The target is Profilin-5, a member of the profilin family of small actin-binding proteins.

Its sequence is: MSWQAYVDDHLLCDIEGQHLSAAAIVGHDGSVWAQSENFPELKPEEVAGMIKDFDEPGTLAPTGLFVGGTKYMVIQGEPGVVIRGKKGTGGITIKKTGMSLIIGIYDEPMTPGQCNMVVERLGDYLIEQGF

The binder is a nanobody, which starts as: QVQLVESGGGLVQAGGSLRLSCAASGFTVSENLMGWYRQAPGKQRELVAAISLSGGTKYADFVKGRFTISRGNAKNTVYLQMNSLSVEDTAVYYCATAGQDEETKPLPMYWGQGTQVTVSS

Here is the predicted structure of the unmutated complex.
Amino acid sequence: MSWQAYVDDHLLCDIEGQHLSAAAIVGHDGSVWAQSENFPELKPEEVAGMIKDFDEPGTLAPTGLFVGGTKYMVIQGEPGVVIRGKKGTGGITIKKTGMSLIIGIYDEPMTPGQCNMVVERLGDYLIEQGF
Amino acid sequence: QVQLVESGGGLVQAGGSLRLSCAASGFTVSENLMGWYRQAPGKQRELVAAISLSGGTKYADFVKGRFTISRGNAKNTVYLQMNSLSVEDTAVYYCATAGQDEETKPLPMYWGQGTQVTVSS
């Protein structure tokens, strides 16, 4: 078993003929557990900003969500649980678990709903186990 | 085949200490998310402590700094050092890991058989 397999088989898997453009699983301190080859390099302040918004929902909306220096407009998420962002015809979903952030980036023709489903089902599995 | 074998449980006086061990085979402990759980009679199984691949740790609120999860790479083993034990800590303690399995079970947990911890007053 390896954590790279969670990215490769459960995040980058085929969903109705579509795939995430990039995906990662990271610790709350920003340490990478696994990532796709093309996943952008996260900056420590970007991860800290995500965690702050999970703790105090709405803190990213005024300034935007930054991932690898790319800015996403914050859209309707789930306070304390899911942050969602939009950039052009693509976007990002970030799901918080007790020990990790599950991150999926998509571009059209993948829909926001397909990205949410893929990212959140892995996050929900970990949460159910107490992680 | 994934196997987890707990040991180190037993009878201990309140205020005492125990060290639980979980020997793993079929996978590498340091590459996986590992957890200690417990189940007291009539209660639901609950997380006690977890350690991530990168060494980050999480503890249940009831631990209150008394327990420490760690791992030994050379022995492919996870440990739970339990100090300042009280009667409320009496339970069967289980080692577990999240895994990827066959197509019929998308993301199963793998569990050990458990080790009994009994704290007497």

Residues are numbered sequentially along each chain, rather than by an antibody scheme. The site brings together the two ends of the target: M1 and the first helix, with W3, Y6, D9 and H10, and the C-terminal stretch, with Y125, Q129, G130 and F131. Target W33 and M99 join W3 and F131 in a hydrophobic patch, with D29 and S31 at its polar edge. The nanobody covers this patch with CDR1 and CDR2, while CDR3 lies against the helices.

Every structure and every effect on binding that we discuss is computed by a predictive model, and none is measured.

## Mutant 1: G56S

We begin in CDR2, where serine replaces G56, a glycine that just grazes target M99. The mutant outperforms the starting design in silico.

S56 also only grazes M99, but nearby binder S54 trades its hydrogen bond to target W33 for one to D29. Farther off, binder Q100 loses its hydrogen bond to target D9. The benefit may be indirect, with serine steadying the loop. G56S is carried forward.

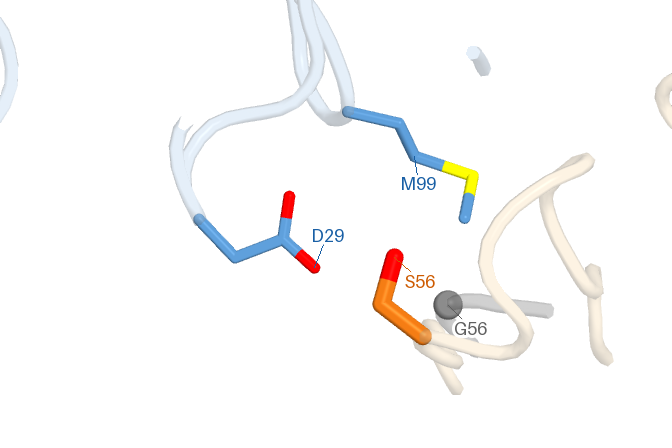
G56S is shown near target D29 and M99, with the old side chain in gray, the new one in orange and target residues in blue. In every panel, a dashed line is a polar contact in that particular model; the description keeps to bonds found in a majority of the models.

## Mutant 2: A50V and T97E

Here two replacements come together. A50V enlarges a CDR2 alanine resting against target M99 and F131, and T97E puts an acid where a CDR3 threonine meets target M1. Computed binding goes down sharply.

The nanobody can no longer be placed reliably. Valine may crowd the patch, or glutamate may bury a charge, but we cannot separate the two. Neither is kept.

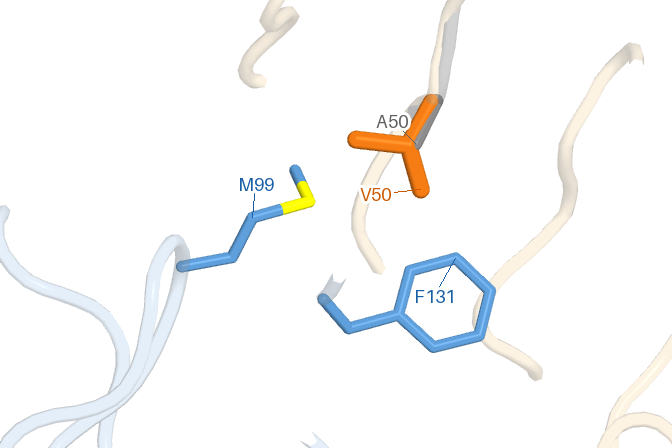
A50V is laid onto the earlier design's pose, beside target M99 and F131.

## Mutant 3: K105R

In CDR3, arginine replaces K105, which has no consistent partner on the target. The replacement is predicted to be neutral.

The arginine lies against target R121, bringing two positive charges close together. Added contact and repulsion may roughly cancel. The best design so far still carries only G56S.

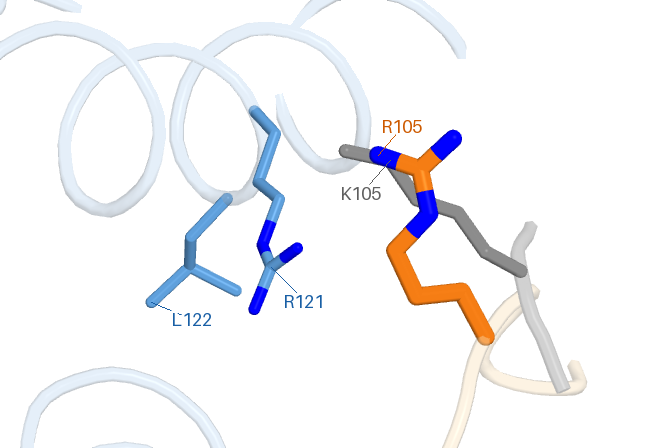
K105R is shown with target R121 and L122.

## Mutant 4: K58D

Binder K58, in CDR2, leans on target M99 and donates a hydrogen bond to the backbone of G130. With aspartate here, the mutant scores far below the best design so far.

No trustworthy pose emerges. Lysine offers a long hydrocarbon stem and a donor at its tip, and the short, acidic aspartate probably fills neither role. We keep K58.

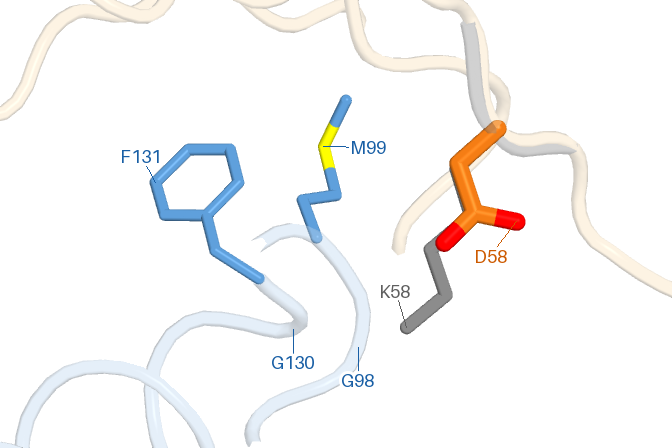
K58D is laid onto the earlier design's pose, near target G98, M99, G130 and F131.

## Mutant 5: E103R and K105R

Now K105R returns together with E103R, also in CDR3. Neither original residue holds a steady contact with the target. The pair is predicted to be beneficial.

R103 finds no regular partner, R105 again sits near target R121, and binder A98 gains contact with target Y125. Since K105R alone changes little, the gain seems to need E103R, by itself or in combination. A more positive loop might suit the area around target D9, though no direct contact shows this. Both replacements are carried forward.

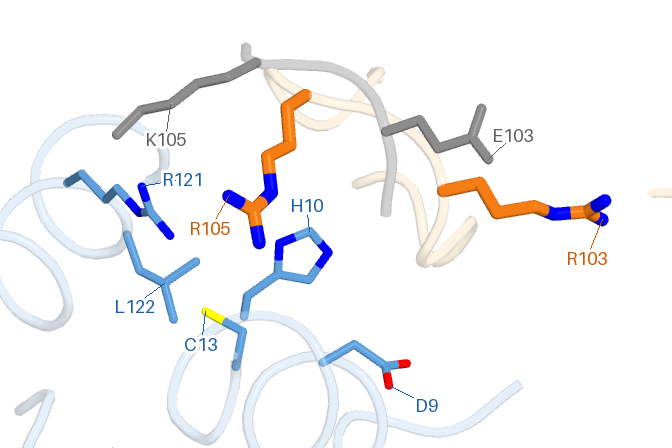
E103R and K105R are shown with target D9, H10, C13, R121 and L122.

## Mutant 6: L33D

Aspartate next replaces L33 of CDR1, which nestles among target W3, W33, M99 and F131. This is expected to hurt badly.

The prediction settles on no dependable arrangement. The likely cause is that a carboxylate gives up leucine's hydrophobic contact and must shed water with no opposite charge to compensate. L33 stays.

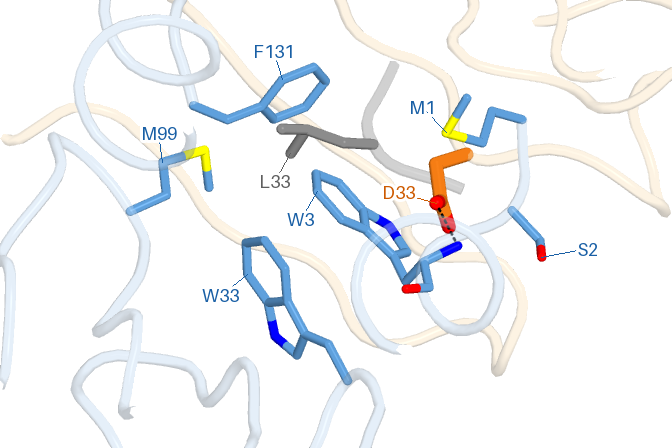
L33D is shown among target M1, S2, W3, W33, M99 and F131.

## Mutant 7: G99E

Binder G99, in CDR3, hydrogen-bonds through its backbone to target Y6. Given a glutamate here, the design underperforms in silico by a wide margin.

E99 bonds to the backbone of target M1 instead of to Y6. Binder Q100 gains a hydrogen bond to target H10, but target Y125 loses its contact with binder A98 and its hydrogen bond to the backbone of binder P108. Making room for a side chain probably disturbs how the loop lies, and the glycine is retained.

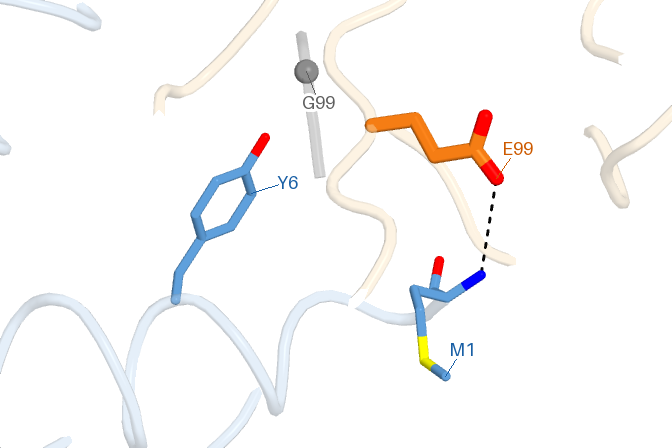
G99E is shown with target M1 and Y6.

## Mutant 8: S52M

Back in CDR2, methionine replaces S52, a small residue sitting against target W33. The replacement is predicted to be strongly deleterious.

There is no reliable complex to inspect. Methionine often pairs well with tryptophan, so the trouble is plausibly a lack of space. The serine remains.

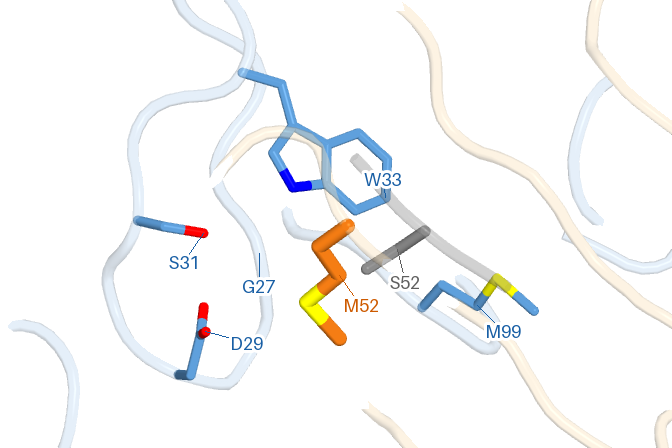
S52M is shown near target G27, D29, S31, W33 and M99.

## Mutant 9: L53M

One position along, methionine replaces L53, which contacts target W3 and W33. The mutant scores about level with the best design so far.

M53 reaches both tryptophans, although binder A98 and Q100 lose their respective contacts with target Y125 and M1. A hydrophobic side chain of similar size apparently does the same job. L53M is not adopted.

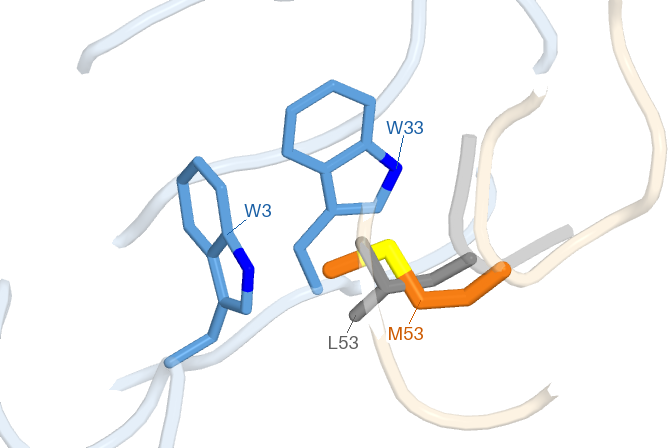
L53M is shown with target W3 and W33.

## Mutant 10: S52W

We return to binder S52, beside target W33, and put in tryptophan. Computed binding falls steeply.

Again the nanobody has no convincing placement. Both a flexible side chain and an aromatic one fare poorly here, which suggests that their shared bulk is the problem. We stay with serine.

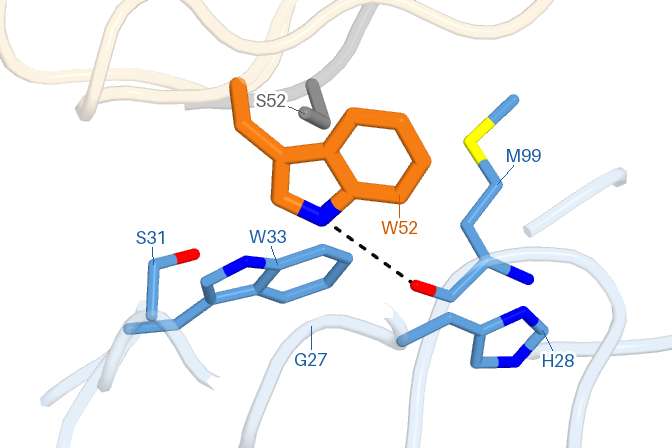
S52W is shown near target G27, H28, S31, W33 and M99.

## Mutant 11: E102N

In CDR3, asparagine replaces E102, which lies against target D9, acid next to acid. Computed binding is essentially unchanged.

N102 merely brushes target H10. Binder R105 gains contact with that histidine, while binder A98 loses contact with target Y125. Relief from repulsion may be offset by lost packing, and E102 is left in place.

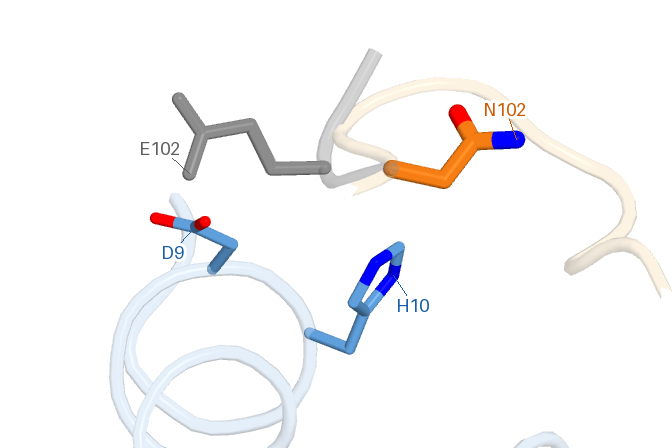
E102N is shown with target D9 and H10.

## Mutant 12: R105P

Proline now replaces binder R105, whose positive charge sits close to that of target R121. The mutant greatly underperforms the best design so far in silico.

P105 makes only glancing contact with target H10 and R121, and binder A98 parts from target Y125. Lysine and arginine are both tolerated, so proline may impose an unsuitable backbone shape or remove a useful charge. We keep R105.

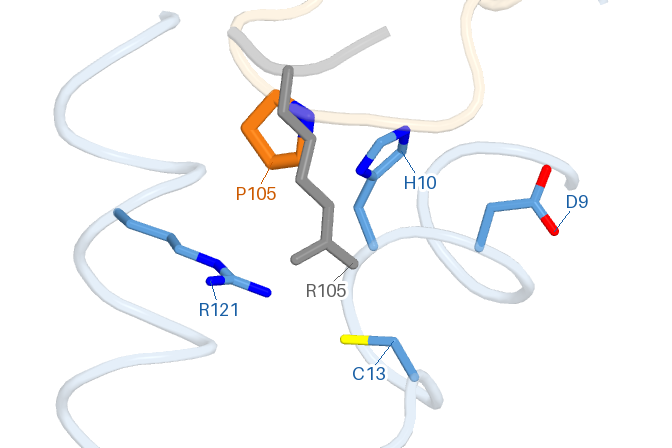
R105P is shown with target D9, H10, C13 and R121.

## Mutant 13: L53G

This time binder L53, which rests on target W3 and W33, becomes glycine. The change is expected to hurt a great deal.

The pose shifts, leaving G53 just within reach of target M1 and S2. Binder E31 gains a backbone hydrogen bond with target M1, and binder L47 and K58 meet target F131 and W33, respectively. However, binder L33 loses target W33 and M99, and binder A50 also loses M99. Since methionine is tolerated, a sizeable hydrophobic side chain here seems to hold the nanobody on the patch. L53 stays.

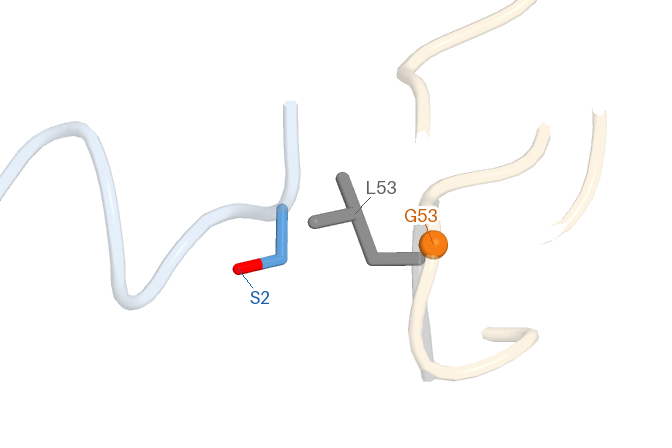
L53G is shown near target S2, with the old binder laid onto the new pose.

## Mutant 14: P106A

Alanine replaces P106, a CDR3 proline with no lasting target contact. Computed binding goes up.

A106 has no steady partner either, but its neighbours rearrange. Binder R105 leaves target R121, forms a salt bridge with D9 and hydrogen-bonds through its backbone to H10. Binder Q100 gives up target M1 and bonds to D9, while binder A98 loses target Y125. Removing the proline ring probably frees the loop to bring its arginine to the acid. P106A is carried forward.

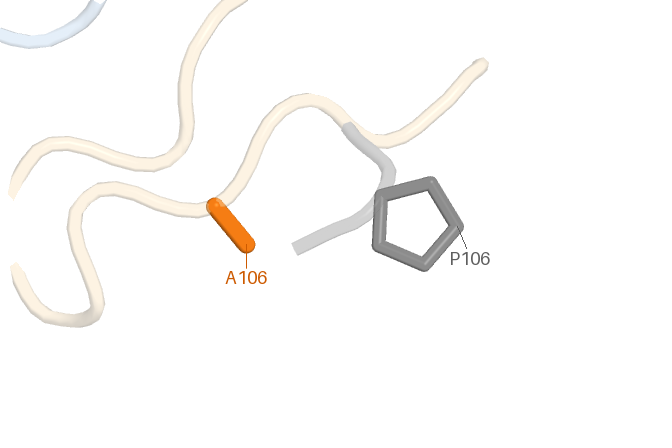
P106A is shown with the old binder laid onto the new pose and no target residue close enough to draw.

## Mutant 15: P108V

Valine replaces P108, another CDR3 proline, which lightly touches target Y125. The mutant scores far above the best design so far.

V108 itself only skims target Y6 and Y125. Its neighbour L107 gains contact with target L122 while losing a backbone hydrogen bond to Y125, and binder S56 gains a hydrogen bond to target D29. A freer backbone may let L107 settle more deeply, though these contacts hardly explain so large a gain. P108V is kept.

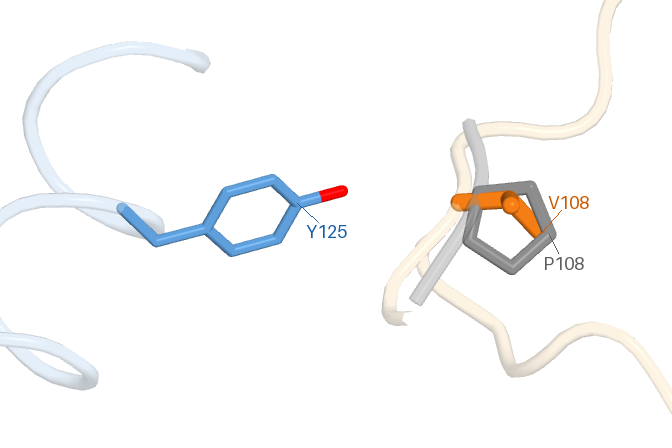
P108V is shown beside target Y125.

## The resulting design

The best design overall is: QVQLVESGGGLVQAGGSLRLSCAASGFTVSENLMGWYRQAPGKQRELVAAISLSGSTKYADFVKGRFTISRGNAKNTVYLQMNSLSVEDTAVYYCATAGQDERTRALVMYWGQGTQVTVSS

It carries G56S, E103R, K105R, P106A and P108V. It far outperforms the starting nanobody in silico, and its interface is predicted with confidence.

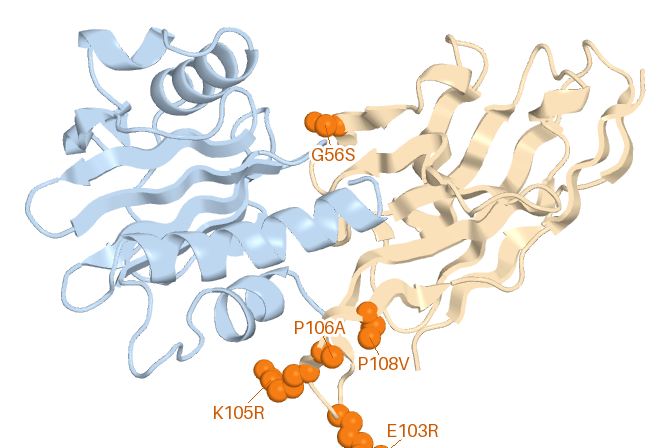
The whole final complex is shown with the target in pale blue, the binder in pale orange and the side chains that differ from the start as orange spheres.

So what does this target want from a binder? Over its patch of W3, W33, M99 and F131, the predictions favor hydrophobic side chains: leucine at binder position 33, and leucine or methionine at 53, beside a small serine at 52. Around the edge they favor hydrogen-bond donors, with binder S54 and S56 facing target D29, and binder K58 reaching the backbone of target G130.

Along the helices, they favor a CDR3 that keeps glycine at 99, offers Q100 and R105 to target D9 and H10, and sets L107 among target Y6, H10, L122 and Y125. Arginine at 103 is favored alongside R105, as are alanine at 106 and valine at 108 in place of proline, even though these three residues make little direct contact.

The predictions argue against acids at binder positions 33, 58 and 99, bulk at 52, glycine at 53, proline at 105, and the pairing of A50V with T97E. In short, they favor preserving the hydrophobic core of the interface while adjusting the shape and charge of the loops around it.